Substitutions in a nanobody against a Geobacillus DUF4277 protein

Target, a DUF4277 domain-containing protein from Geobacillus (possibly a single domain of it): MNVQVKKVYRNDYLNIISALFKKLGLPQLIDHLVPVDPQCQTRVSDAVQAIIYNLFDGRQALVHVERWAQEIDLEKLVRPGLHPSWLNDDALARHLDRLYGADIHKVISTCLIHIYRKEGLS

Starting nanobody, numbered sequentially along the chain: QVQLQESGGGLVQAGGSLRLSCKASGIAVSELPMTWYRQAPGKERELVALINLLGEIFTVDSVKGRFTISRDNVQNTVYLEMNNLKPEDTAVYYCNADDVETYHDYWGQGTQVTVSS

Predicted complex (target, then binder):
Amino acid sequence: MNVQVKKVYRNDYLNIISALFKKLGLPQLIDHLVPVDPQCQTRVSDAVQAIIYNLFDGRQALVHVERWAQEIDLEKLVRPGLHPSWLNDDALARHLDRLYGADIHKVISTCLIHIYRKEGLS
Amino acid sequence: QVQLQESGGGLVQAGGSLRLSCKASGIAVSELPMTWYRQAPGKERELVALINLLGEIFTVDSVKGRFTISRDNVQNTVYLEMNNLKPEDTAVYYCNADDVETYHDYWGQGTQVTVSS
């Protein structure tokens, strides 16, 4: 099986998911709802995007997200200036804790209401 | 090159109204999320309203029902209609565009809104 062929196909797929995620304004909504210290190298939306794209790219454990991020075009998928080493297990755990402590149901419902209204599913 | 120019700020009495404009060039306001932020003295910049490529809007709870974001694709301009203004709305208001194709975040210079009691 040609691993390179599978990776190229999934990269194109991830680019579409990423473009839609961003054009819907979801990173801005997430970071508004779950703000972090401006001195942090990453934001909650960085972690959320990395986790989502990692899930769509394959069955990788969250503990290996940093290694996965070194193998894909992270700056294109998430944002310019984002280094894969900043998505280490500790950073991801801290961002997930922030998301969990910010009433994760409110964050999810706000994003879903935003998307739901546009798709006409109400 | 992308440029955002805000206008329409000024001094207004509480209960009054203002309409902010953000004229864009180098990008199409219809194709990416456009956002209004504001920053009061000594505070961090905060999101006020967002409109995405599909025309969906989000407004923060503190201004919901009072502020409305909209856009005019022909004039390539985004608006923030601000009604029933309160002194706590006093801030510099910034227009922001996230250009997905260049992966750059663009900001205007800001326009001052001052609401007197």
């Amino acid at each position: 099986m040609n691993v390179q062929v599978k990776k190229v196909y999934r990269n194109d797929y991830l680019n579409i998911i990423s473009a839609l995620f961003k054009k819907l304004g979801l990173p801005q909504l997430i970071d508004h709802l779950v703000p972090v210290d401006p001195q942090c190298q990453t934001r909650v939306s960085d972690a959320v995007q990395a986790i989502i794209y990692n899930l769509f790219d394959g069955r990788q454990a969250l503990v290996h997200v940093e290694r996965w991020a070194q193998e894909i075009d992270l700056e294109k998928l998430v944002r310019p200036g984002l280094h894969p080493s900043w998505l280490n297990d500790d950073a991801l755990a801290r961002h997930l804790d922030r998301l969990y402590g910010a009433d994760i149901h409110k964050v999810i419902s706000t994003c879903l209401i935003h998307i739901y209204r546009k798709e006409g599913l109400s | 090159q992308v440029q955002l120019q805000e206008s329409g700020g000024g001094l207004v009495q509480a209960g009054g109204s203002l309409r902010l404009s953000c004229k864009a060039s180098g990008i199409a306001v219809s194709e990416l999320p456009m956002t209004w932020y504001r920053q009061a003295p000594g505070k961090e910049r905060e999101l006020v309203a967002l409109i995405n490529l599909l025309g969906e809007i989000f407004t923060v709870d503190s201004v919901k029902g009072r502020f409305t974001i909209s856009r005019d694709n022909v004039q390539n301009t985004v608006y923030l209609e601000m009604n029933n203004l309160k002194p706590e709305d006093t801030a510099v208001y910034y227009c922001n565009a996230d250009d997905v194709e260049t992966y750059h975040d663009y900001w205007g210079q800001g326009t001052q809104v001052t609401v007197s009691s």

All structures and binding outcomes here were computed predictions, and none was measured in an experiment.

Trial 1. The nanobody substitutions P33V, I57T and Y103Q gave a large predicted gain over the start. In CDR3, Y103 had packed against target K76 and P80. Q103 kept those contacts, and its flexible amide added hydrogen bonds to target K22 and the backbone of E75, a plausible but unisolated source of the gain. In CDR1, V33 lay against target K23 and G25 as proline had. In CDR2, T57 grazed target H114, where isoleucine had made no steady contact, and L53 lost its packing on target L24. This variant became the running best.

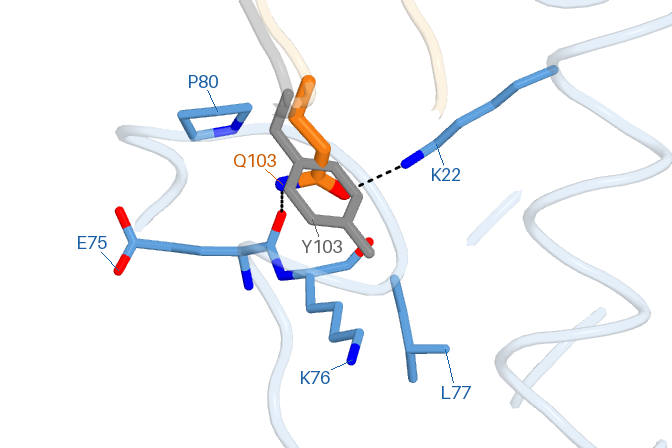
Y103Q beside target K22, E75, K76 and P80, with the old side chain gray, the new one orange and target residues blue. Only one of the repeated predictions is pictured each time, with dashes for its possible hydrogen bonds; the text counts only contacts that most of the models share.

Trial 2. With V33L, E56P and E101Q, the design ranked far lower than the running best, and no reliable pose was predicted. In CDR2, E56 had hydrogen-bonded to target H114, which a proline side chain cannot do. In CDR3, E101 had formed a salt bridge with target K23, which requires the charge that glutamine lacks. Leucine may also have been too large for the place V33 occupied against target K23 and G25.

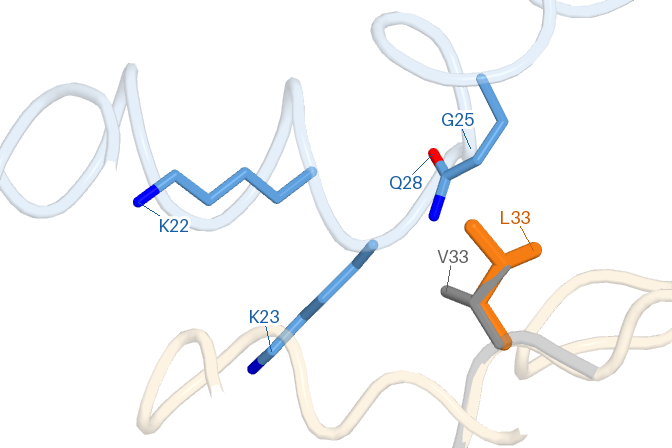
V33L near target K22, K23, G25 and Q28, with the variant overlaid on the earlier pose.

Trial 3. L32A, L54F and E56S together were superior by the score. In CDR2, L54 had packed only on target L24, whereas the larger F54 ring covered L20, K23 and L24, a helical patch of leucines and the nonpolar stem of a lysine. S56 replaced the glutamate's contacts with target H114 by hydrogen bonds to the backbone of H114 and R117, and binder N52 gained a hydrogen bond to H114. The short serine probably let the loop settle closer. Binder position 32, in CDR1, made no steady contact before or after. All three substitutions were carried into the new running best.

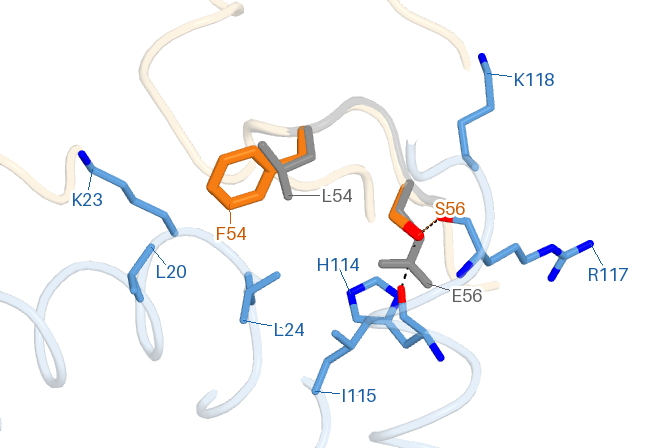
E56S and L54F with target L20, K23, L24, H114, R117 and K118.

Trial 4. Combining L50Y, S56T and F58I, all in CDR2, produced a large predicted loss. L50 had packed on target Q28, F58 had packed on L29, H32 and T110, and S56 had bonded to the target backbone. The variant bound in a different modelled pose, with Y50 on target P35, T56 on A102 and I58 on G101. Adding bulk at 50 while removing the ring at 58 may have spoiled the fit to the original helices.

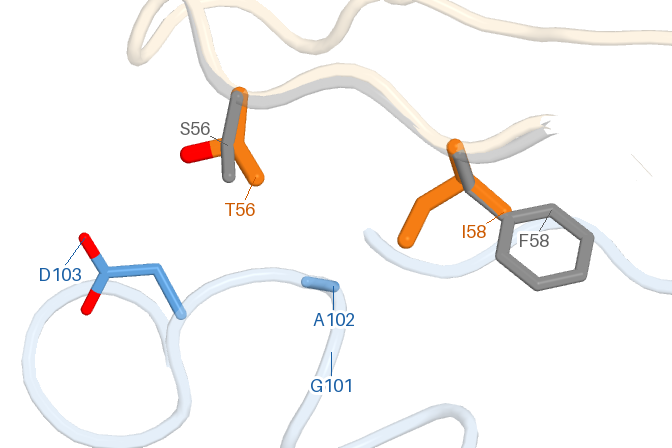
S56T and F58I near target G101, A102 and D103, with the old binder overlaid on the new pose.

Trial 5. L53M, Q103N and H104R left the ranking essentially unchanged. In CDR2, M53 packed on target K23 and kept the backbone-to-backbone hydrogen bond with it, just as leucine had. The shorter N103 gave up packing on target K76 but stayed against P80, hydrogen-bonding to K22 and the backbone of E75 and K76. Either amide thus seemed able to serve here. Position 104 in CDR3 had no steady contact as histidine or arginine. The trial 3 design remained the running best.

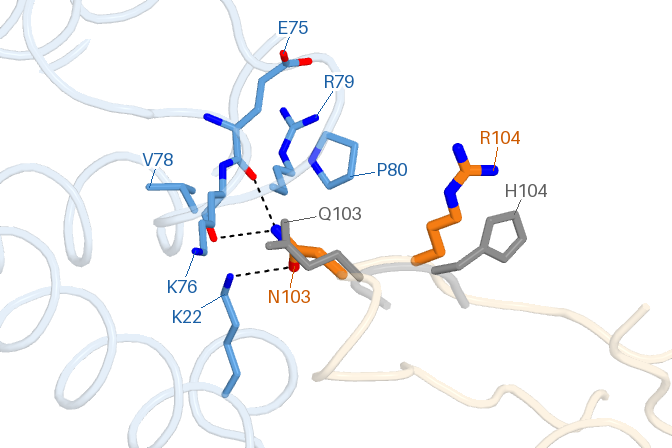
Q103N and H104R with target K22, E75, K76, R79 and P80.

Trial 6. The variant carrying G55S, T102I and Q103N was far inferior by the score and could not be placed with confidence. In CDR2, G55 had only brushed target K118, and T102 in CDR3 had no steady partner, so their contacts did not explain the result. Because Q103N had been tolerated in trial 5, the other two substitutions were likelier causes. Glycine permits backbone angles that other residues resist, and the CDR2 turn may have needed them.

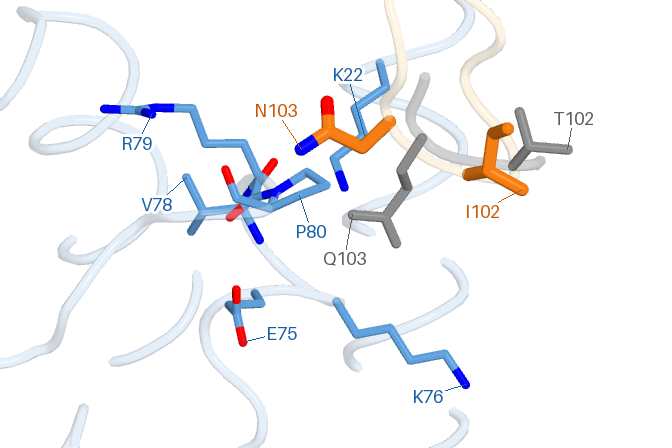
Q103N and T102I near target K22, E75, K76 and P80, with the variant overlaid on the earlier pose.

Trial 7. A large predicted loss followed N52L, F54K and Q103D, and no dependable pose emerged. In CDR2, N52 had packed on target L24 and hydrogen-bonded to its backbone and to H114, bonds that a leucine side chain cannot make. Lysine at 54 would put a positive charge on the largely nonpolar patch beside target K23. Aspartate at 103 would bring a negative charge and no side-chain donor toward the backbone of target E75. Any of these could have contributed.

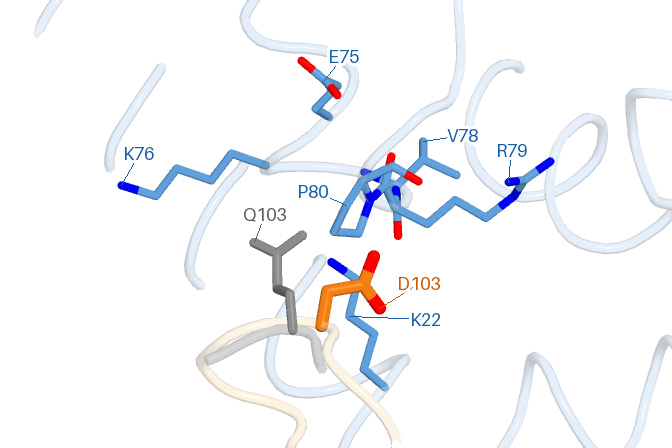
Q103D near target K22, E75, K76 and P80, with the variant overlaid on the earlier pose.

Trial 8. L50I, N52Y and F54I ranked far below the running best, with the binding position left uncertain. Tyrosine was probably too bulky to bridge target L24 and H114 as N52 had. The isoleucines preserved nonpolar character but changed the shapes that had fitted target Q28 at binder position 50 and target L20, K23 and L24 at position 54.

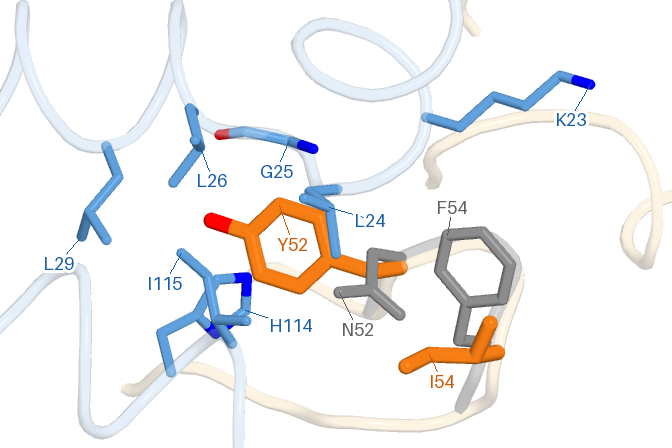
N52Y and F54I near target K23, L24, G25 and H114, with the variant overlaid on the earlier pose.

Trial 9. By the score, G55S, Q103N and D105E made a much inferior design. In CDR3, E105 formed a salt bridge with target R43, where aspartate had no steady contact. N103 contacted target K22 and P80 but lacked the glutamine's contacts with E75 and K76. S55 lost the glycine's faint touch on target K118. Although binder S56 now packed on K118, both it and N52 lost their hydrogen bonds to target H114, and L50 left target Q28. This suggested that serine at 55 had shifted CDR2, at a cost the new salt bridge did not offset.

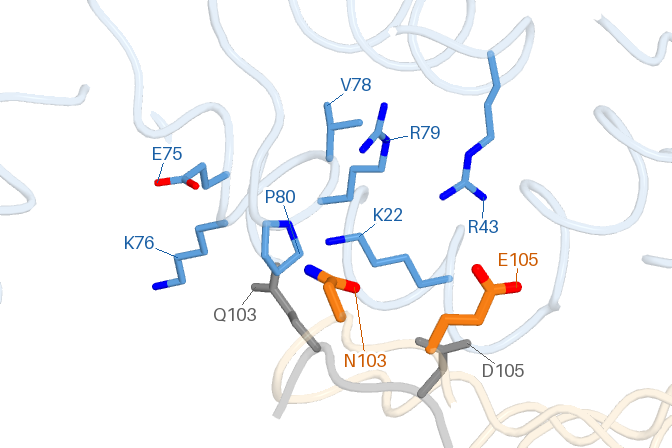
Q103N and D105E with target K22, R43, E75, K76 and P80.

Trial 10. N52Y, G55I and F58T brought a large predicted loss and no credible pose. Tyrosine again displaced the small amide that linked target L24 and H114, and the branched isoleucine may have strained the turn at 55. Threonine was probably too small and polar to cover target L29, H32 and T110 as F58 had.

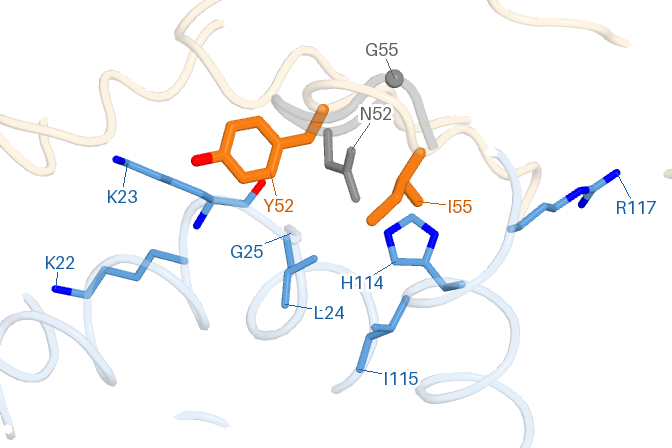
N52Y and G55I near target K23, L24, H114 and R117, with the variant overlaid on the earlier pose.

Trial 11. The design with V33Q, T57Y and V100Q ranked much lower, and its placement was unresolved. V33 had packed on target K23 and G25, and V100 in CDR3 on K22 and K23. Longer, polar glutamines may have fitted poorly against these lysine stems. T57 had only skimmed target H114 and R117, so its contacts said little about the effect of a tyrosine.

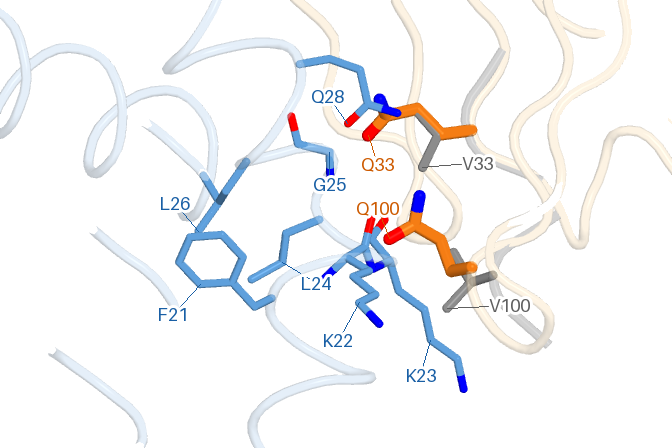
V33Q and V100Q near target K22, K23, G25 and Q28, with the variant overlaid on the earlier pose.

Trial 12. L53M, S56G and Q103N were far inferior by the score, without a trustworthy pose. L53M and Q103N had been tolerated together in trial 5, albeit alongside H104R, which pointed to S56G as the likely cause. Glycine removed the hydroxyl available to bond with the backbone of target H114 and R117, and may have loosened the loop by adding flexibility next to binder G55.

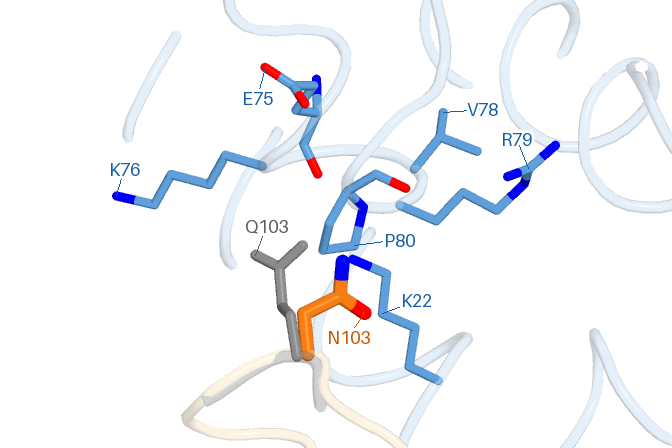
Q103N near target K22, E75, K76 and P80, with the variant overlaid on the earlier pose.

Trial 13. For N52E, S56Y and Q103D, the predicted loss was large, and the complex could not be modelled reliably. N52 and Q103 had both hydrogen-bonded to the target backbone, at L24 and E75 respectively, and carboxylates cannot replace amides as donors to backbone carbonyls. Tyrosine at 56 was also probably too long to reproduce the serine's bonds to target H114 and R117.

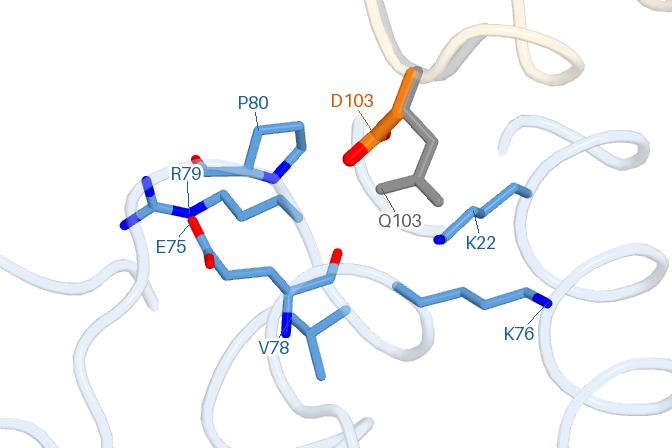
Q103D near target K22, E75, K76 and P80, with the variant overlaid on the earlier pose.

Trial 14. F54L, S56Y and T57I ranked far lower than the running best. L54 made only marginal contact with target L24 and K118, in place of the ring's broad packing. Y56 lay against target H114, R117 and K118 but lacked the serine's hydrogen bonds. I57 grazed target H114, much as threonine had. Leucine at 54 and isoleucine at 57 had both been present at the start, so the tyrosine, possibly holding CDR2 away from the target, may have compounded these reversions.

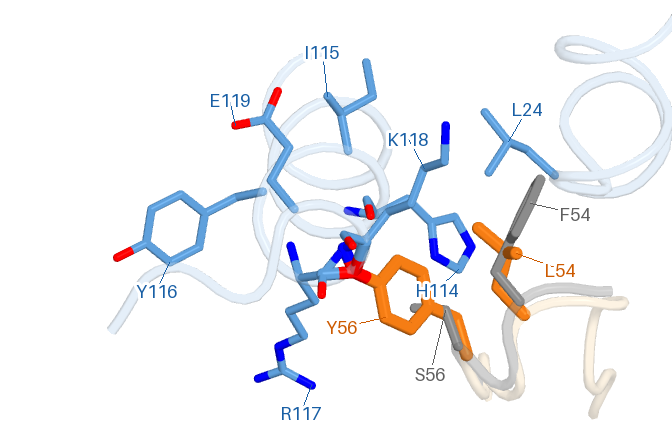
S56Y and F54L with target L24, H114, R117 and K118.

Trial 15. With V33G, F54A and V100I, the design was much inferior by the score and had no well-defined pose. Glycine and alanine removed most of the nonpolar surface that V33 and F54 had laid against the target from L20 to G25, a likely reason for the result. The effect of enlarging V100, which had packed on target K22 and K23, could not be separated.

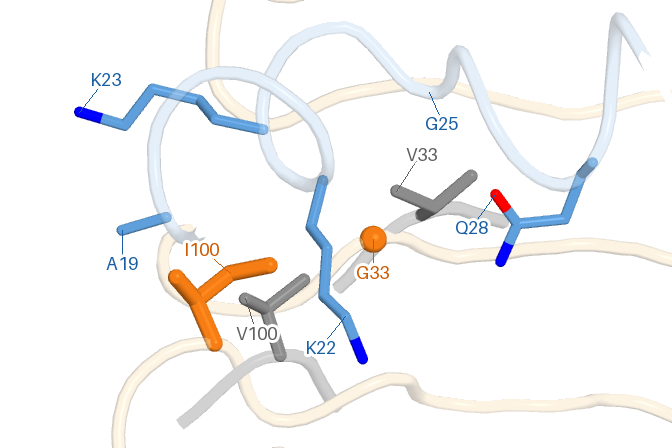
V100I and V33G with target A19, K22, K23, G25 and Q28.

Trial 16. N52T, L53I and V100I resulted in a large predicted loss. T52 still packed on target L24 but made neither of the asparagine's hydrogen bonds. I53 kept the leucine's contacts with target K23, while I100 retained target K22 and lost K23. Binder S56 moved onto target K118 and lost its bonds to H114 and R117, and L50 left target Q28. The pattern resembled trial 9 and suggested that N52 helped hold CDR2 in place.

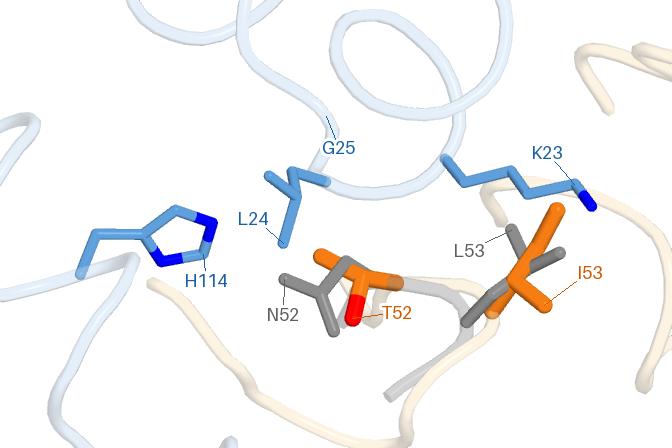
N52T and L53I with target K23, L24, G25 and H114.

The best design overall came from trial 3 and carried L32A, P33V, L54F, E56S, I57T and Y103Q. It ranked far higher than the start, and its interface was predicted with moderate confidence.

Final sequence: QVQLQESGGGLVQAGGSLRLSCKASGIAVSEAVMTWYRQAPGKERELVALINLFGSTFTVDSVKGRFTISRDNVQNTVYLEMNNLKPEDTAVYYCNADDVETQHDYWGQGTQVTVSS

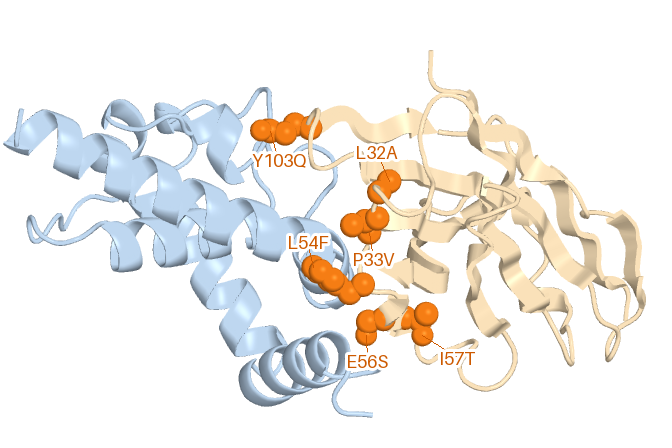
The whole final complex, with the target pale blue, the binder pale orange and side chains that differ from the start shown as orange spheres.

The predictions favored a binder that combined nonpolar packing around target L20 to G25 with hydrogen bonds to nearby backbone, although the substitutions came in groups and individual roles remained inferences. CDR2 carried most of the interface. It did best with a small amide at 52 linking target L24 and H114, leucine or methionine at 53 against K23, an aromatic ring at 54 over L20, K23 and L24, glycine at 55, and serine at 56 bonding to the backbone of H114 and R117. Binder L50 on target Q28 and F58 on L29, H32 and T110 extended the packing. Unchanged residues supported it, with framework E44 on target P38, framework L47 and V60 on target H32, and D98 in CDR3 hydrogen-bonded to target Q28.

Beyond CDR2, the predictions favored compact valines at 33 and 100 around target K23, and a neutral amide at 103 near target E75, K76 and P80. They disfavored variants that replaced N52 or G55, put proline, glycine or a bulky ring at 56, removed the rings at 54 or 58, or placed an acid at 103.